Point mutations in a minibinder against a bacterial MerR family regulator

The target is a bacterial MerR family transcriptional regulator.

Target sequence: MKTIDLQAFLLDSRIERVVLERWIARRWVLSIDDDGQPVLTDADAARACFIRDLTRDFGVNDEGIDLVLHLVDQLHGLRRMLADVRVQLDTVSPGQRDSTG

Starting binder: SSRQREVLEAILREKERLEEEFERFLAEIEARERSSSGSEARRLRALRARLESMINELKSAIRKVRAML

The two are predicted to dock like this:
């Protein structure tokens, strides 16, 4: 897990701290809380920027953000399942598995 | 709104792209199954069945997003 510099992130992304805290409270951004401060990974930061783009560039309201995040999470879940099937295919690979009898 | 529609259309394109990837992977499994026998063939058939179920789930999701447009 790689965490980010929160202050630098907020400055670079132009997301206000109070806005990010609101998104965390709504469970739109999941963060590890350590000593009362949010700790964000690279993935958490990317998700926050995605939500920023939805609100700022596309004018999506709160209900729309909930829907979009659900649809995207569903897409990510299916991608993870496909990756799992690929790993299983590698373990079934002919010749290498059957050589031990 | 038209901007919300743009977001949903982008999600739809990503799901359709993923469906294409699933179909290519299904074809790969089918090809390996043809060149296999015994326990390997049985395991490949199980993976094929699992992937077909995932494809059906993804097609259902695509229909739902299209219905929102």
């Amino acid at each position: 897990m790689k965490t980010i510099d929160l202050q630098a992130f907020l400055l670079d992304s132009r997301i206000e701290r109070v806005v990010l805290e609101r998104w965390i409270a709504r469970r739109w951004v999941l963060s590890i809380d350590d000593d009362g401060q949010p700790v964000l990974t690279d993935a958490d930061a990317a998700r926050a920027c995605f939500i920023r783009d939805l609100t700022r560039d596309f004018g999506v309201n709160d209900e729309g953000i909930d829907l979009v995040l659900h649809l995207v999470d569903q897409l990510h879940g299916l991608r993870r399942m496909l990756a799992d099937v690929r790993v299983q295919l590698d373990t079934v690979s002919p010749g290498q598995r059957d050589s031990t009898g | 709104s038209s901007r919300q529609r743009e977001v949903l259309e982008a999600i739809l394109r990503e799901k359709e792209r993923l469906e294409e990837e699933f179909e290519r992977f299904l074809a790969e499994i089918e090809a390996r199954e043809r060149s296999s026998s015994g326990s390997e063939a049985r395991r490949l058939r199980a993976l094929r069945a699992r992937l077909e179920s995932m494809i059906n789930e993804l097609k259902s999701a695509i229909r739902k997003v299209r219905a929102m447009l």

All structures and binding outcomes here are computed predictions, and none comes from an assay.

The first design, K15W, is predicted to leave the stability of the complex about the same. On the binder's first helix, K15 hydrogen-bonds to target Q74 and the backbone of L71. Tryptophan keeps the backbone bond and trades the other for packing against L71, Q74 and L75, apparently an even exchange. The starting binder remains the baseline.

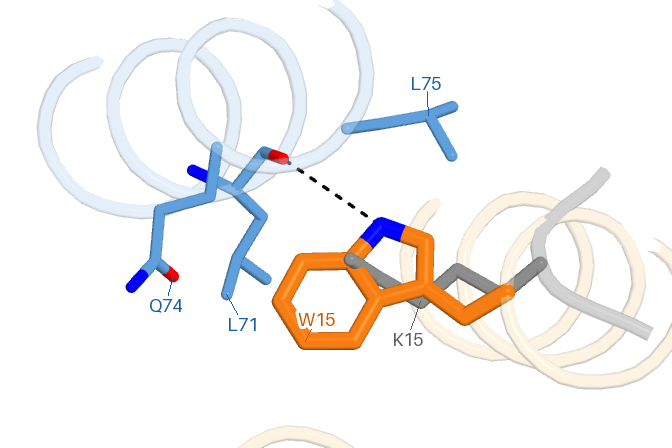
K15W beside target L71, Q74 and L75, with the old side chain in gray, the new one in orange and target residues in blue. In every panel, a dashed line is a polar contact in that particular model; only those that persist from model to model count as bonds in the text.

V7W, earlier in that helix, is predicted to destabilize the complex. Valine fits against target L54, F58 and V68, whereas tryptophan keeps only V68 and reaches toward V60. Binder I11 also loses target V72. The ring is probably too bulky for this hydrophobic patch, and valine stays.

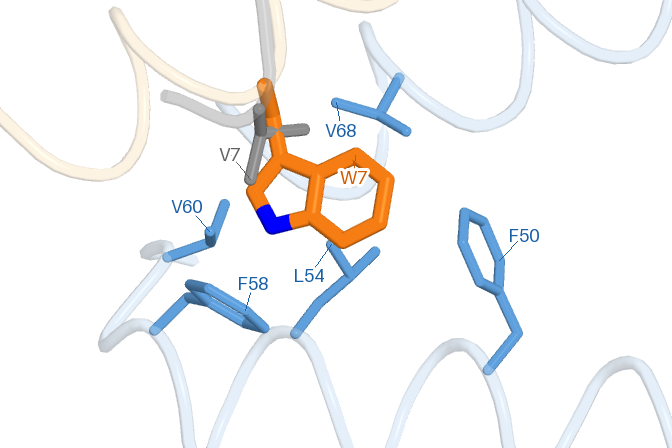
V7W with target L54, F58, V60 and V68.

On the second helix, L58Y also gives a predicted destabilization. Leucine touches target L78, and tyrosine adds Q74 and L75. Other contacts rearrange: binder I11, L47 and R50 lose hydrophobic partners while E28 and L51 gain some. Replacing the leucine may disturb how both helices sit, so the wider reach does not pay.

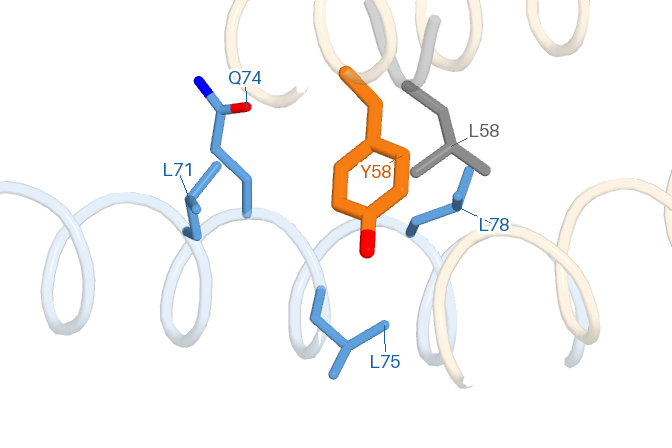
L58Y with target L71, Q74, L75 and L78, with the old binder laid onto the new pose.

The model predicts that M54E destabilizes the complex. This second-helix methionine lies against target M81, L82 and V85, while glutamate touches L78 and M81. A charge among these nonpolar side chains is likely costly, even though new polar contacts form elsewhere. M54 is retained.

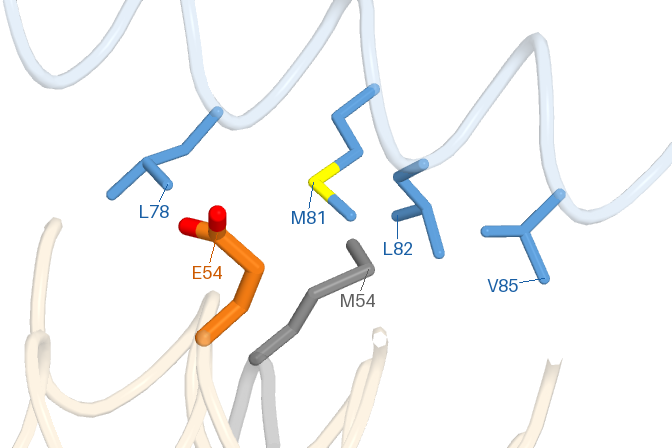
M54E with target L78, M81, L82 and V85.

With L44F, earlier in the second helix, the complex is again predicted to be less stable. The side chain switches from target V92 to L89, and binder E21 gains a salt bridge to target R86. These contacts do not explain the loss, though the rigid ring may fit awkwardly.

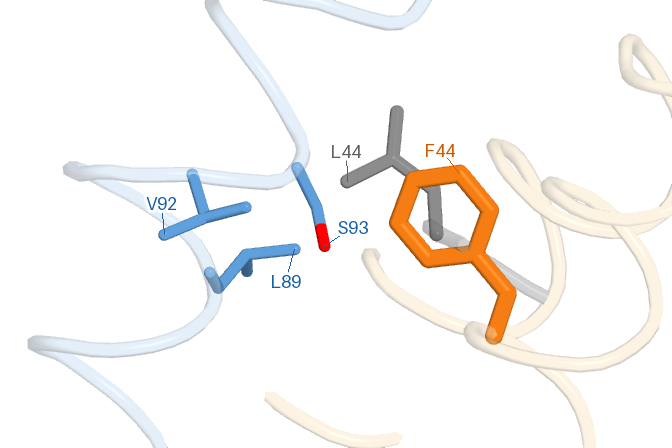
L44F with target L89, V92 and S93.

E6R makes no appreciable difference to predicted stability. The first-helix glutamate only grazes target F58, and arginine finds no lasting partner, which may be why reversing the charge matters so little.

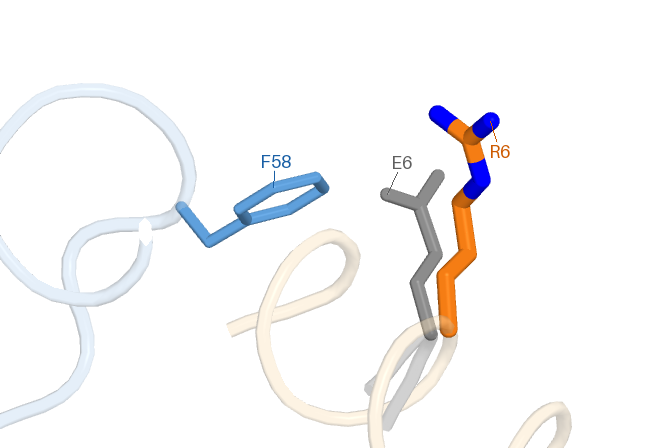
E6R near target F58.

R43L is likewise predicted to be neutral. Both side chains rest against target V92 from the second helix, suggesting that the aliphatic part of arginine already does what leucine can do. The baseline is still the starting sequence.

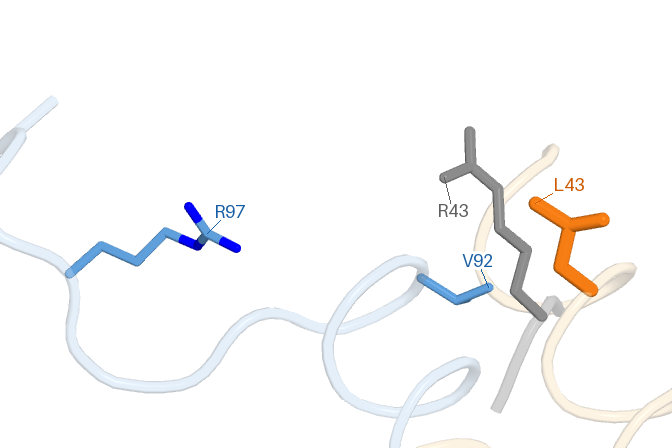
R43L with target V92 and R97.

F25V is predicted to stabilize the complex and becomes the baseline. Phenylalanine on the first helix spans target L82, V85, R86 and L89, while valine touches only L82 and R86. The contact loss alone cannot account for an improvement, but a smaller side chain might let the helices settle with less crowding.

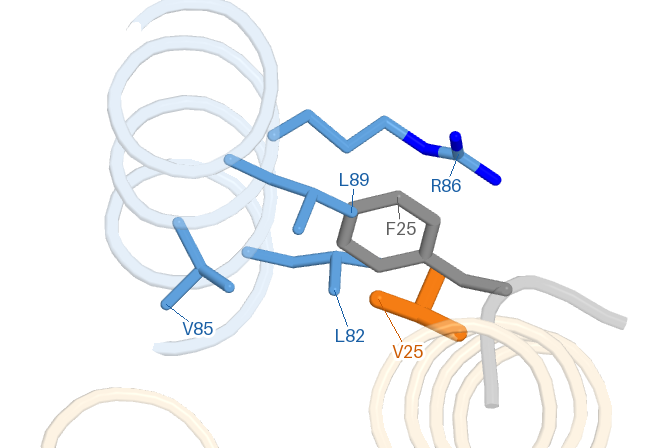
F25V with target L82, V85, R86 and L89.

Adding L18D, in the middle of the first helix, is predicted to stabilize the complex further. Leucine packs against target L75, L78 and R79. Aspartate gives up the two leucines but forms a salt bridge with R79, and binder M54 picks up L78. Pairing with the arginine plausibly outweighs the lost packing. The baseline now carries F25V and L18D.

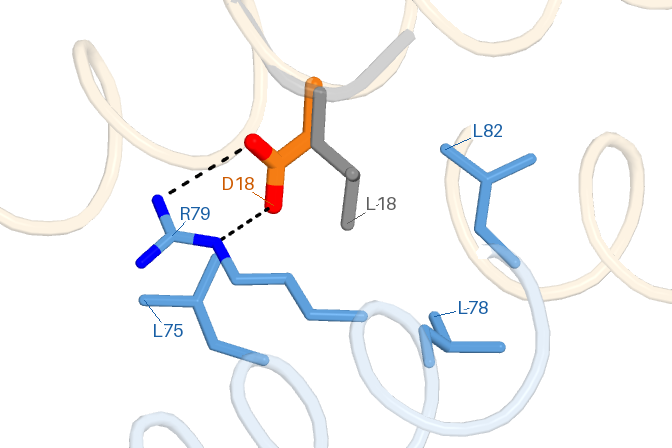
L18D with target L75, L78, R79 and L82.

E40A leaves predicted stability essentially unchanged. Glutamate, near the start of the second helix, leans on target V92, while alanine just brushes V92 and Q96. This peripheral contact seems dispensable.

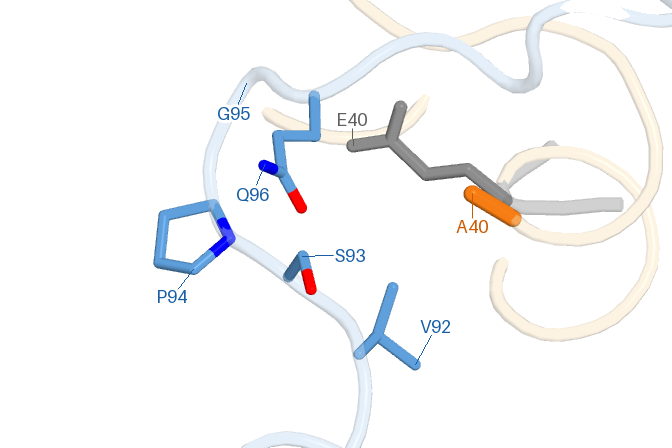
E40A near target V92, S93 and Q96.

No real change is predicted for R43Q either. In the current baseline, arginine hydrogen-bonds to target T91 as well as touching V92. Glutamine keeps only the V92 contact, so the bond appears to add little. Neither E40A nor R43Q is carried forward.

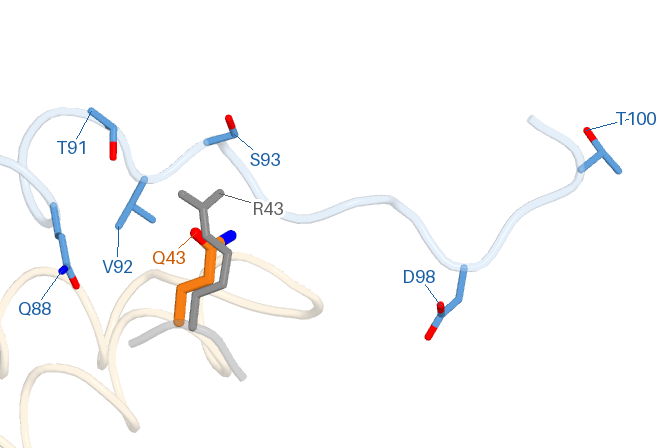
R43Q with target Q88, T91 and V92.

R3G, at the binder's N-terminal end, is predicted to stabilize the complex. Arginine hydrogen-bonds to the backbone of target D57 and lies against F58. Glycine makes only slight contact with F58, but binder E6 now packs against that ring. Removing the long side chain may let this end of the helix seat better. R3G joins the baseline.

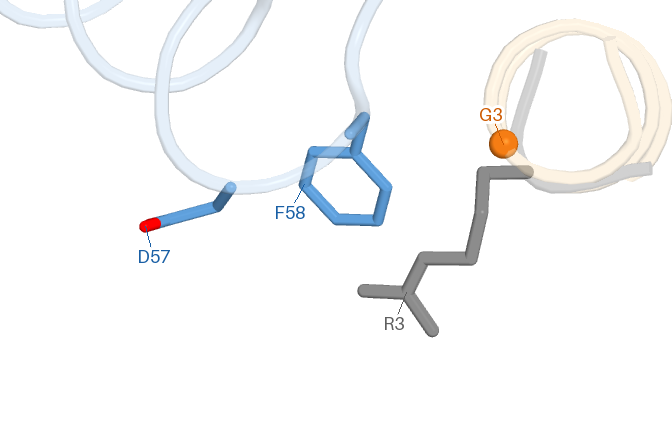
R3G with target D57 and F58.

Next door, Q4L has little effect on predicted stability. Glutamine skims target F58, V60, N61 and G64, and leucine makes firmer contact with V60 and G64. Binder E57 loses its hydrogen bond to target Q74, however, which could offset the gain. Q4 stays.

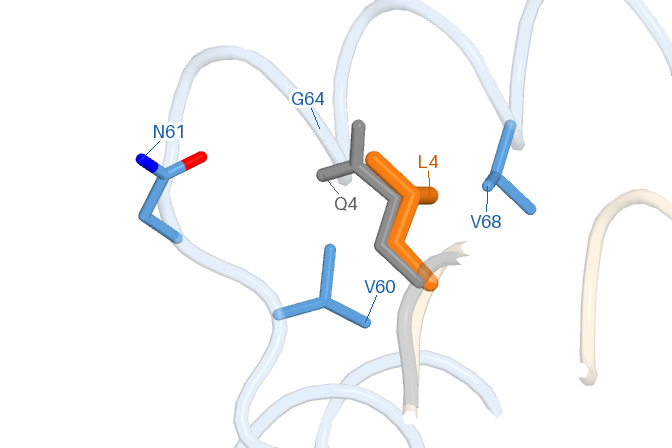
Q4L with target V60, N61 and G64.

E40T comes out about level with the baseline in predicted stability. Threonine replaces glutamate's packing on target V92 with a light touch on V92 and S93, and binder L8 loses target L67. As with alanine, little seems to depend on this side chain.

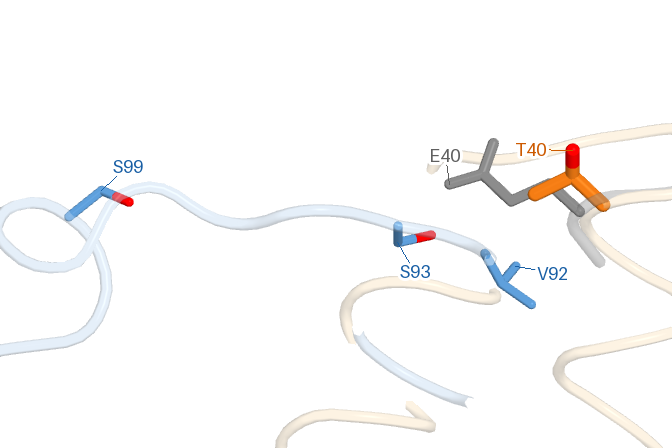
E40T near target V92 and S93.

For R32K, late in the first helix, the prediction is again neutral. Arginine packs against target L89 and hydrogen-bonds to its backbone, whereas lysine moves to S93. The L8 contact with target L67 drops out here too. This edge of the site appears to tolerate either basic residue.

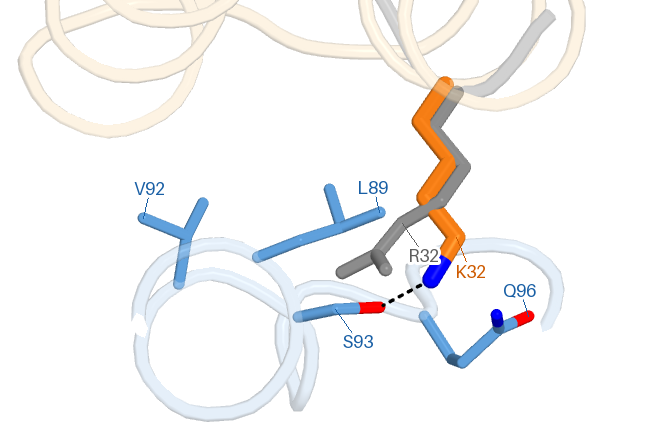
R32K with target L89, V92 and S93.

R50K is predicted neither to stabilize nor to destabilize the complex. On the second helix, lysine keeps arginine's contact with target V85 but loses its salt bridge to D84. Exposed ion pairs compete with water, and this one seems to be worth little.

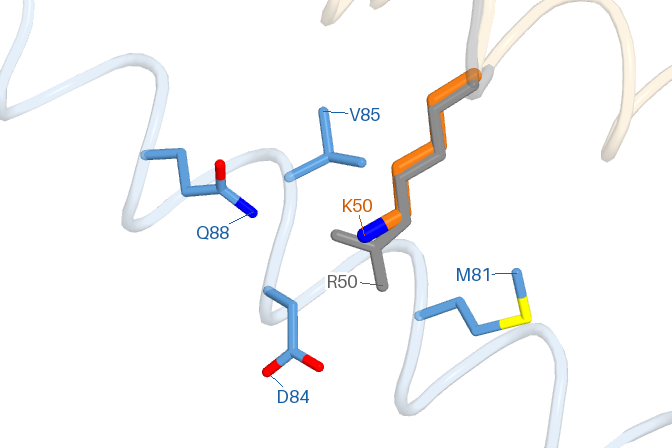
R50K with target D84 and V85.

Predicted stability also holds steady with L44M. Methionine shifts from target V92 to L89, just as phenylalanine did, so that shift alone is unlikely to explain the L44F result. A flexible chain may be easier to accommodate than a ring, although the two were tried on different baselines. Leucine is kept.

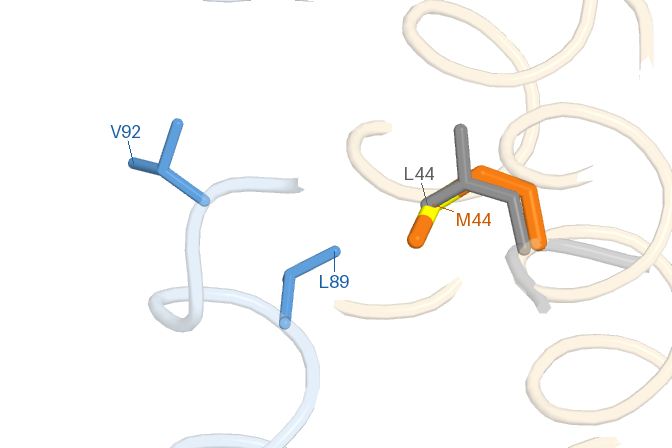
L44M with target L89 and V92.

L58K is predicted to destabilize the complex severely. Lysine still touches target L78, but presumably brings its charge into hydrophobic surroundings. As with tyrosine, binder I11 loses target V72 and binder L47 loses target L89. Binder K15 also loses its bond to the target L71 backbone, and new backbone bonds made by binder Q4 do not compensate. Both replacements suggest that leucine helps hold the wider interface in place.

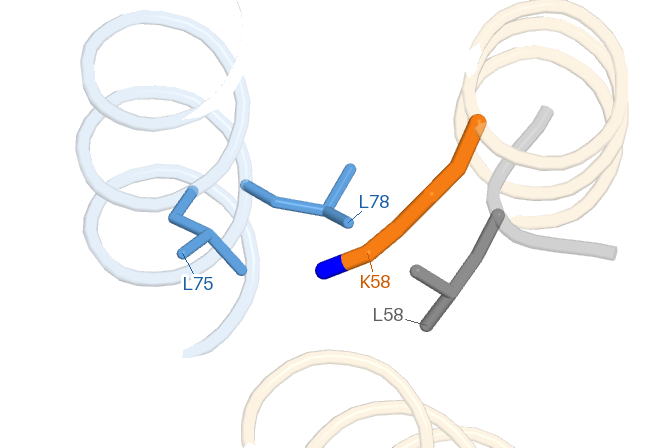
L58K with target L75 and L78.

E21L leaves the complex about as stable as the baseline in the prediction. This first-helix glutamate touches target L82 and forms a salt bridge with R86. Leucine keeps only L82, and its greater hydrophobicity may make up for the lost ion pair. It is not adopted.

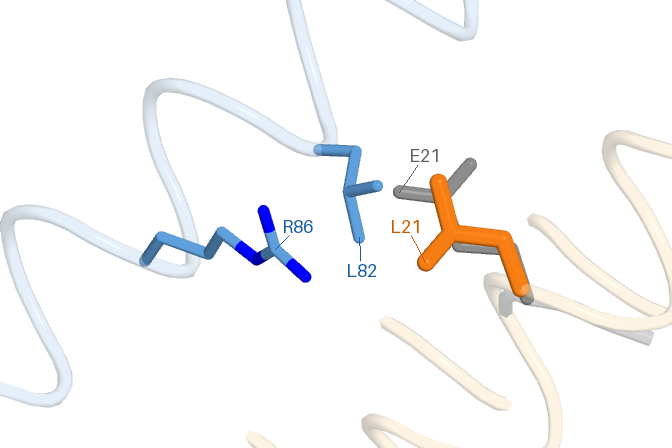
E21L with target L82 and R86.

The best design overall combines R3G, L18D and F25V. It is predicted to form a far more stable complex than the starting binder, with a confidently modelled interface.

Final binder: SSGQREVLEAILREKERDEEEFERVLAEIEARERSSSGSEARRLRALRARLESMINELKSAIRKVRAML

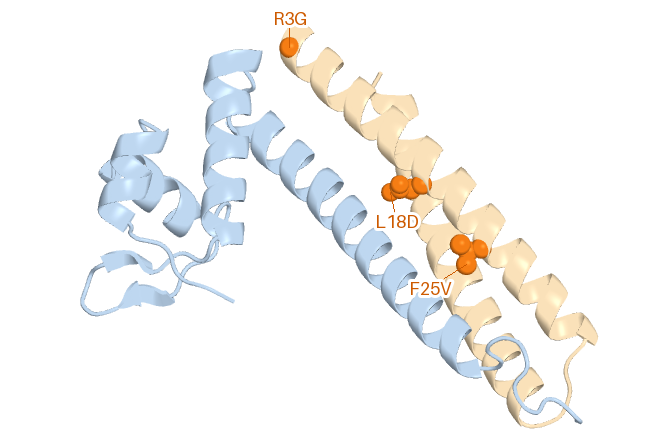
The final complex, with the target in pale blue, the binder in pale orange and side chains that differ from the start as orange spheres.

The predictions favor a binder whose two helices cover the target's hydrophobic stretch from L67 to V92 with moderately sized nonpolar side chains. Binder V7 suits target L54, F58 and V68, while M54 and L58 meet the region around target L78, M81 and L82. Binder I11, F22 and L47 also pack along this surface, though they were never mutated. The I11 contact with target V72 disappears in most of the designs with lower predicted stability, so it is worth watching.

On the first helix, the predictions favor aspartate at 18, which joins binder E14 in pairing with target R79, along with valine at 25 and glycine at 3. All three retained mutations shrink a side chain, so more contact at a single position is a poor guide here. Binder positions 4, 6, 15, 21, 32, 40, 43 and 50 tolerate the replacements tried, even where a hydrogen bond or salt bridge is lost. The changes to avoid, going by the predictions, are the aromatic rings tried at 7, 44 and 58, glutamate at 54 and, above all, lysine at 58.